# Side-chain changes in a minibinder against NusB

The target is the transcription antitermination protein NusB from Staphylococcaceae: MKRHEQRKKAFQLLFQTDKNVVELKEARFYEVYQTETFVKSVVDYYIHNQEKVNDEISRYLTGYTIERISKVERNILRLAVSELQSHGAPVKVVIDEAIKLAKNYGDKDSHRFVNGVLKNFAVQNEG

The starting binder has 64 residues: QDRIERLIQDFIQLVKIFMDFLRDLIDEAEDDEEESEEIEEEIEKLLEIAIKWAIYELREALRQ

A model of the two together, with the target as the first chain:
Amino acid sequence: MKRHEQRKKAFQLLFQTDKNVVELKEARFYEVYQTETFVKSVVDYYIHNQEKVNDEISRYLTGYTIERISKVERNILRLAVSELQSHGAPVKVVIDEAIKLAKNYGDKDSHRFVNGVLKNFAVQNEG
Amino acid sequence: QDRIERLIQDFIQLVKIFMDFLRDLIDEAEDDEEESEEIEEEIEKLLEIAIKWAIYELREALRQ
Repeated sequence: MKRHEQRKKAFQLLFQTDKNVVELKEARFYEVYQTETFVKSVVDYYIHNQEKVNDEISRYLTGYTIERISKVERNILRLAVSELQSHGAPVKVVIDEAIKLAKNYGDKDSHRFVNGVLKNFAVQNEG
Repeated sequence: QDRIERLIQDFIQLVKIFMDFLRDLIDEAEDDEEESEEIEEEIEKLLEIAIKWAIYELREALRQ
């Protein structure tokens, strides 16, 4: 499975399990979580680091809480930040992939929103 | 009242996302007959999840 598809499946797993509405083992594409090491590690990182990831995202949401942004946008951001922190992926690669997910699943402006938030992680990492 | 409008928009967005999941699932299953049967099972499971999410969103809206 190509890395782009692995990121898409990881997003779909995070979206379905948001708010614990669906347990991970009941989510569609759970077999991908079981077989693809990248998917498992990123999803596990978010599951075990939820407060940290959500707090870091919230720093850049000026005037909004993470619960008030769209379900698509928050779970794309959660995937992106979790990949950055678990795999040390280059921020530009993570941003480009998050923009693709936002264009595929989000509203017309979602890609600009996720790009604006994630760019702050590039500045932070260069320091 | 604003709460009801937000609930409607959240539900519409949820439906759009699950329709996109369905489209991705169908696109991955070309004309392979064995894959078609598996895809039907996955569609049924995906619909069950969408129903759980709709119930959750409704309960949260009523809870305030």

The site on NusB combines aromatic residues (F11, F15, F29, Y105), valines (V21, V22, V72), glutamines (Q12, Q16) and basic residues (K8, K9, R28, K71). Below, target residues are always marked as such, and all others belong to the two-helix binder. Structures and binding outcomes alike are computed, not measured.

## I17->V/L46->R

I17->V/L46->R is predicted to bind more loosely than the running best, here the starting design. Neither sequence can be placed reliably on NusB, so contacts cannot explain the result.

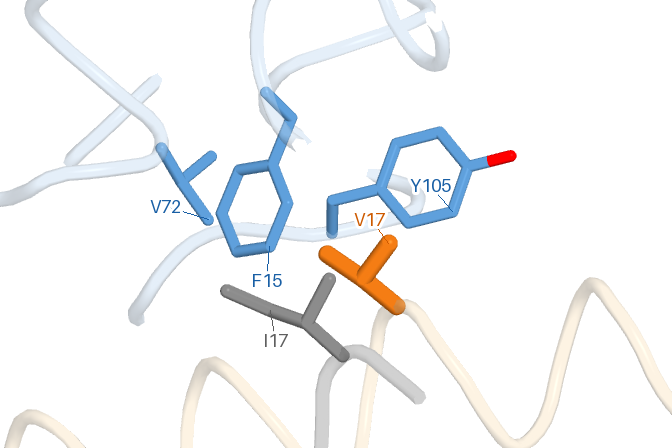
I17->V near target F15, V72 and Y105, with the old side chain gray, the new one orange and target residues blue. The close-ups each come from a single predicted structure, whose polar contacts are dashed; the description keeps to bonds found in a majority of the models.

## I17->V/W53->H

The computed effect of I17->V/W53->H on binding is strongly favorable, and this mutant becomes the running best. The binder now has a defined placement. On helix 1, V17 rests against target F15 and Y105. On helix 2, H53 meets target Q16 and V21 and hydrogen-bonds to that glutamine's backbone. The smaller side chains may fit better, but neither change is tested alone.

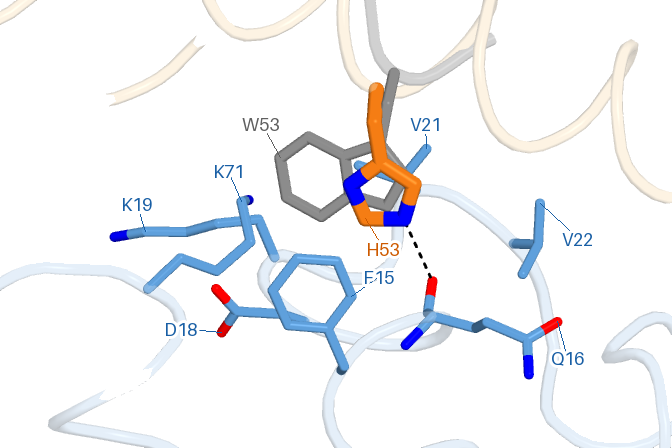
W53->H beside target Q16, D18 and V21.

## I49->L/K52->Q

Engineered into the running best, I49->L/K52->Q greatly loosens predicted binding. On helix 2, I49 lies against target Q16, V22 and R28, while K52 only grazes target V21 and V22. The mutant has no dependable placement. Leucine branches differently from isoleucine, so shape may matter, although the lysine change could also contribute.

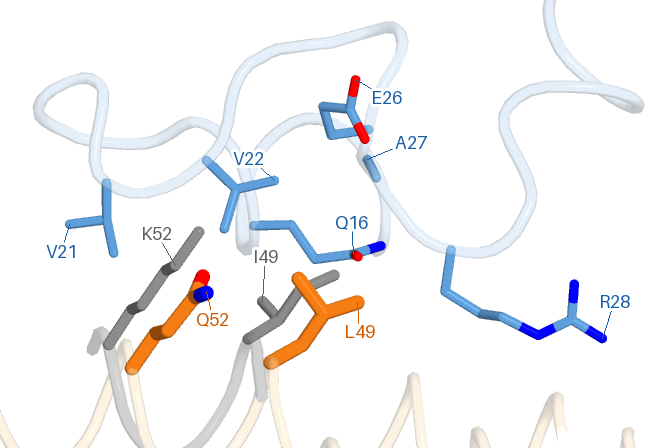
I49->L/K52->Q with target Q16, V21, V22 and R28.

## D20->N/I49->Q

Once D20->N/I49->Q is introduced, the modelled interaction weakens. N20 stays against target Y105 but loses the aspartate's hydrogen bond to it and its salt bridge to target K8. Q49 hydrogen-bonds to target Q16 and leaves target R28. Elsewhere, E28 gains a salt bridge to target K9, and Q13 loses its hydrogen bond to target S70. An amide at 49 may be a poor substitute for nonpolar packing.

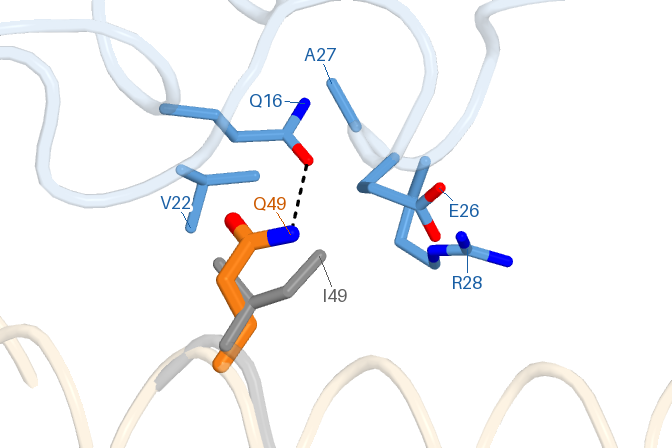
I49->Q among target Q16, V22 and R28.

## I49->Y/Y56->D

The expected effect of I49->Y/Y56->D is that binding gets much weaker. Y56 normally lies across target K19 and V21, and the mutant cannot be placed with confidence. Tyrosine may crowd position 49, while the short, charged aspartate offers little of the surface a ring provides at 56.

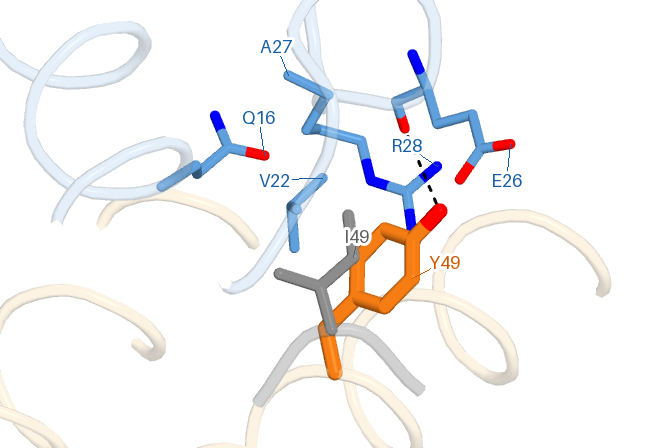
I49->Y beside target Q16, V22 and A27.

## R6->F/I49->L

With R6->F/I49->L, predicted affinity falls far below that of the running best. R6 on helix 1 only brushes target R68, and the mutant's placement is uncertain. Both mutants carrying L49 fare this way, which casts suspicion on the leucine without isolating it.

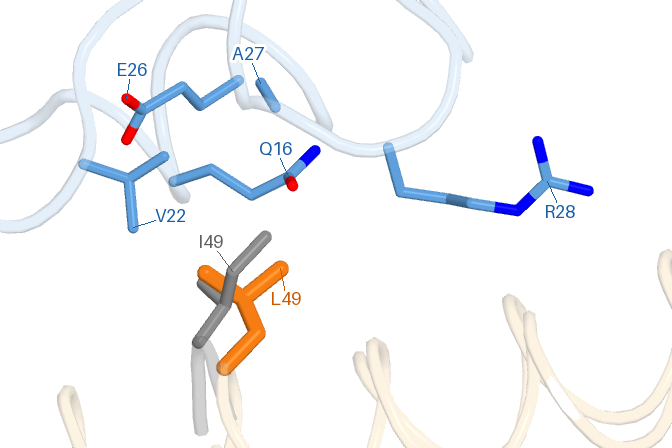
I49->L near target Q16, V22 and R28.

## D20->E/L46->E

D20->E/L46->E is predicted to bind far more loosely than the running best. No reliable arrangement emerges. Glutamate keeps the charge of D20, but its extra length may misalign it with target K8 and Y105. At 46, an acid replaces a leucine that leans on target R28, and opposite charge evidently does not guarantee a fit.

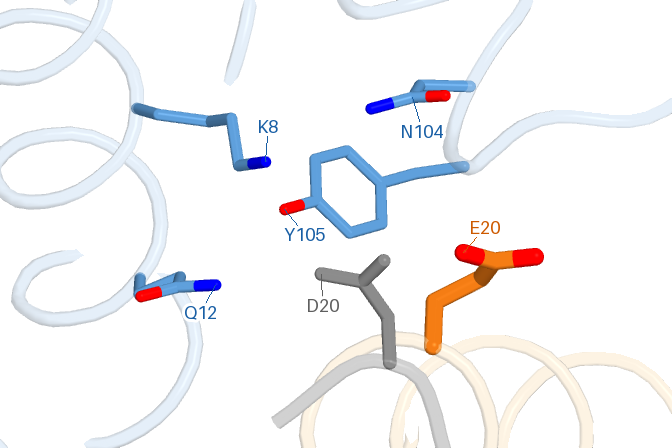
D20->E with target K8, Q12 and Y105.

## K16->Y/F18->I

The modelled effect of K16->Y/F18->I on binding is strongly unfavorable. On helix 1, K16 touches target Y105 and hydrogen-bonds to the backbone of target G106, while F18 sits against target F15 and Q16. Neither replacement keeps a consistent contact. Isoleucine may be too short to reach the surface the ring covers.

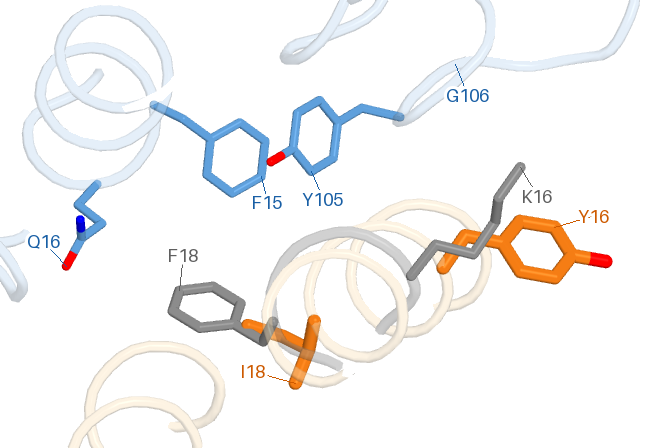
K16->Y/F18->I beside target F15, Q16, Y105 and G106.

## R6->N/L46->F

Built into the running best, R6->N/L46->F loosens computed binding. N6 loses a marginal contact, and F46 reaches target F29 as well as R28. However, Q13 loses its hydrogen bond to target S70, D24 its salt bridge to target K9, and L25 its contact with target F29. The larger ring may gain its contact at the expense of helix 1.

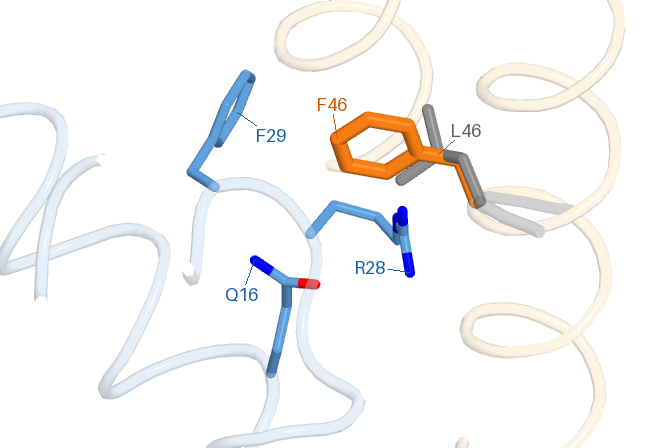
L46->F near target Q16, R28 and F29.

## E42->D/K45->I

Once E42->D/K45->I is introduced, the predicted interaction weakens. On helix 2, D42 preserves the salt bridge to target R28. K45 lies against the same arginine despite their like charges, whereas I45 has no lasting contact. The lost packing may outweigh any relief from repulsion, or the shorter acid may fit less well.

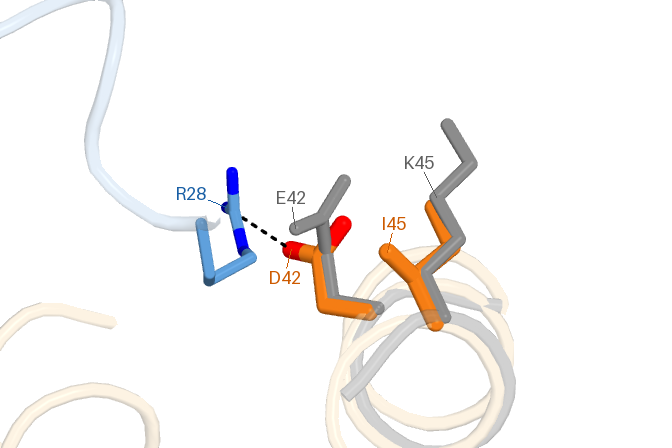
E42->D/K45->I beside target R28.

## D24->Y/K52->I

Binding is expected to get much weaker with D24->Y/K52->I. On helix 1, D24 forms salt bridges with target K8 and K9, hydrogen-bonds to target Q12 and touches target F29. The mutant lacks a trustworthy placement. Losing this polar network seems a likelier cause than replacing the peripheral K52.

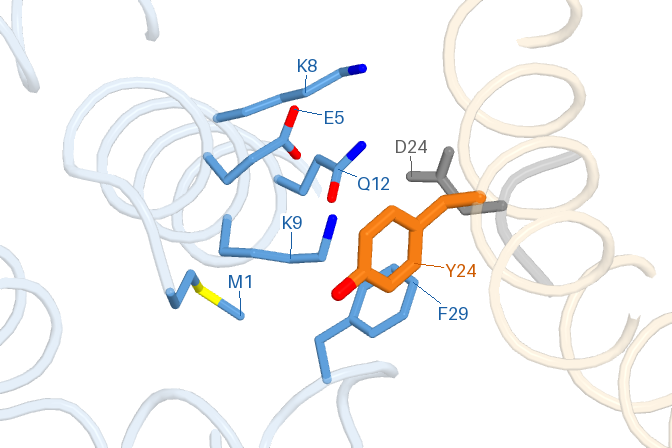
D24->Y among target K8, K9, Q12 and F29.

## D20->P/K45->A

With D20->P/K45->A, computed affinity drops sharply. A45 still touches target R28, but P20 loses the aspartate's contacts and only skims target N104. The hydrogen bonds from Q13 to target S70 and from D24 to target Q12 disappear, as does the contact between L25 and target F29. Proline lacks a backbone NH and may distort helix 1.

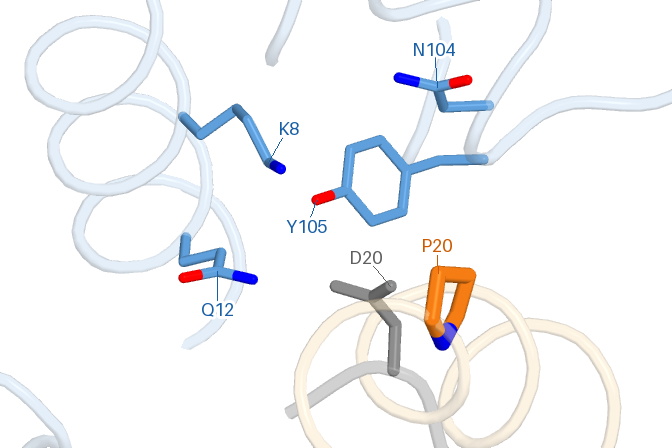
D20->P near target K8, N104 and Y105.

## D24->I/L25->F

D24->I/L25->F is predicted to bind more loosely than the running best. Both positions still touch target F29, but I24 cannot form the salt bridges to target K8 and K9 or the hydrogen bond to target Q12. Extra hydrophobic bulk apparently does not repay those losses.

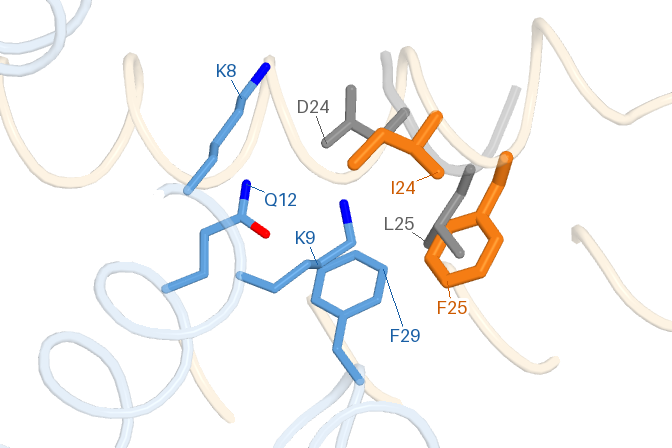
D24->I/L25->F with target K8, K9, Q12 and F29.

## F18->L/R23->V

The computed effect of F18->L/R23->V on binding is strongly unfavorable. L18 loses the contacts with target F15 and Q16, while position 23 has no regular partner before or after. H53 gains contact with target D18, and D24 loses its salt bridge to target K9. As with I18, an aliphatic side chain seems unable to replace the ring.

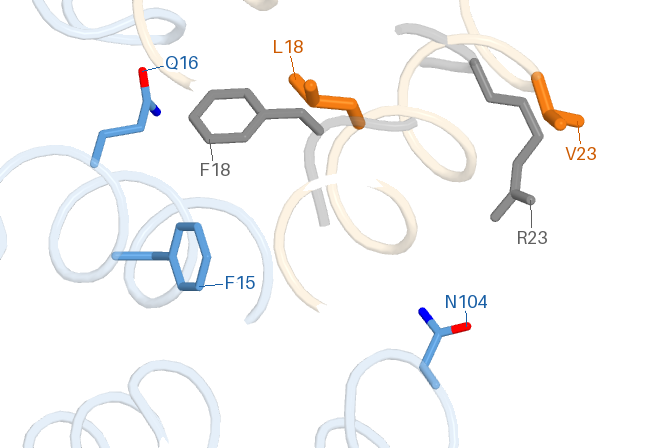
F18->L/R23->V beside target F15, Q16 and N104.

## V17->W/D20->Y

Engineered into the running best, V17->W/D20->Y greatly loosens modelled binding. The binder's position becomes uncertain. V17 and D20 sit about a helical turn apart and both touch target Y105, so two large rings may overcrowd this patch.

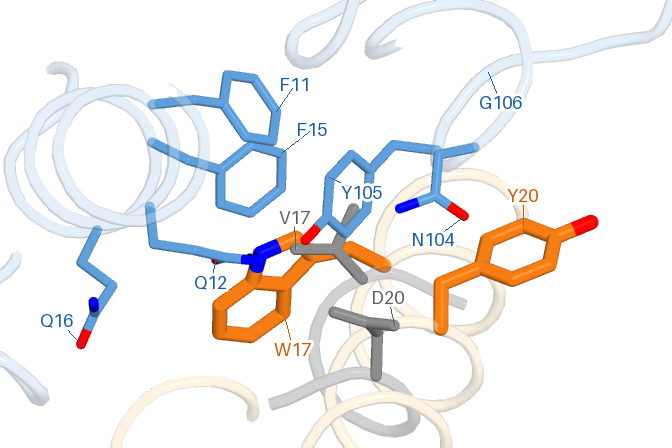
V17->W/D20->Y near target F11, F15 and Y105.

## K16->E/D20->N

Once K16->E/D20->N is introduced, the predicted interaction strengthens, and this mutant becomes the running best. E16 gives up the lysine's contacts with target Y105 and G106, and N20 retains only packing against target Y105. Q13 loses its hydrogen bond to target S70. E28 gains a salt bridge to target K9 but also approaches the like-charged target E5.

These contacts do not readily explain the gain, especially as the same new salt bridge appears with D20->N/I49->Q. A more negative binder may suit this basic site, but neither change can be credited alone.

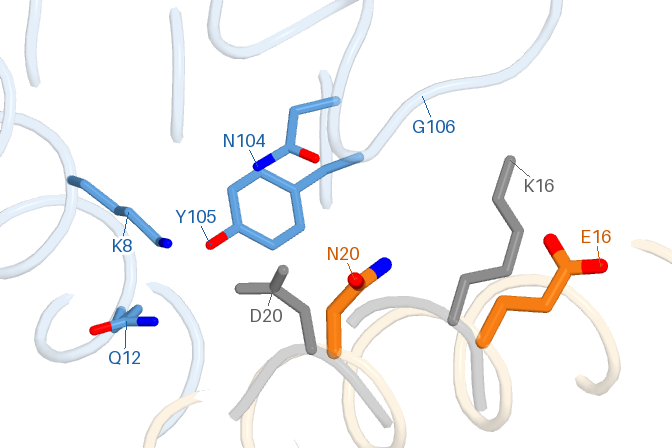
K16->E/D20->N with target K8, Y105 and G106.

## F21->M/R63->A

The expected effect of F21->M/R63->A is weaker binding. On helix 1, F21 nestles among target F11, Q12, F15, Q16 and Y105. M21 keeps the glutamines and reaches target F29 but loses the three original aromatic partners, and E28 parts from target E5 and K9. Position 63 has no persistent contact either way, so the missing ring is the likelier cause.

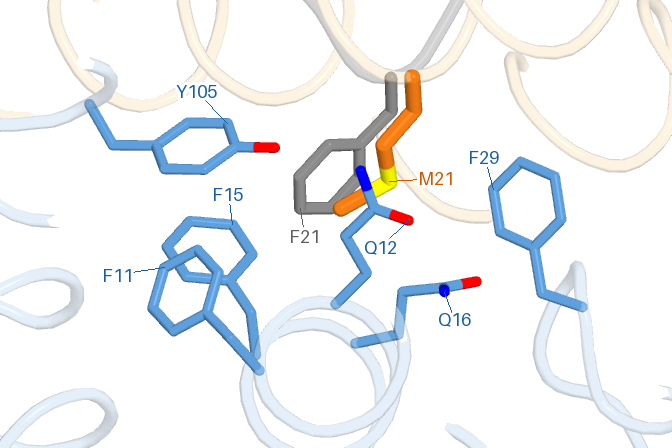
F21->M among target F11, F15, F29 and Y105.

## The resulting design

The overall best carries K16->E/I17->V/D20->N/W53->H and is predicted to bind far better than the start, through a confidently modelled interface.

Its sequence is: QDRIERLIQDFIQLVEVFMNFLRDLIDEAEDDEEESEEIEEEIEKLLEIAIKHAIYELREALRQ

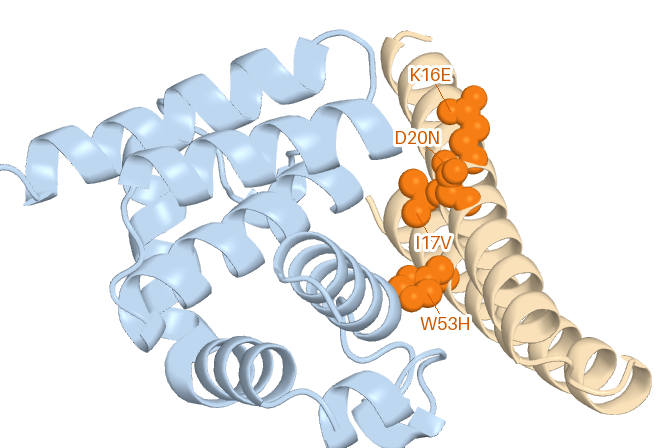
The whole final complex, with NusB pale blue, the binder pale orange and side chains that differ from the start as orange spheres.

## What NusB wants from a binder

Because every mutant pairs two changes, preferences at single positions are inferences. On helix 1, the predictions favor a nonpolar cluster around target F15, made of L14, a compact V17, and rings at 18 and 21. Beside it, they favor an acid at 24 for target K8 and Q12, with E28 reaching target K9 and L25 against target F29. Position 20 can be a small neutral amide, at least alongside E16.

On helix 2, they favor isoleucine at 49 and histidine at 53 against target Q16, and Y56 over target K19 and V21. E42, K45 and L46 surround target R28, and E57 pairs with target K71.

The predictions argue against aliphatic replacements at 18, methionine at 21, paired large rings at 17 and 20, proline at 20, loss of the acid at 24, and leucine, glutamine or tyrosine at 49.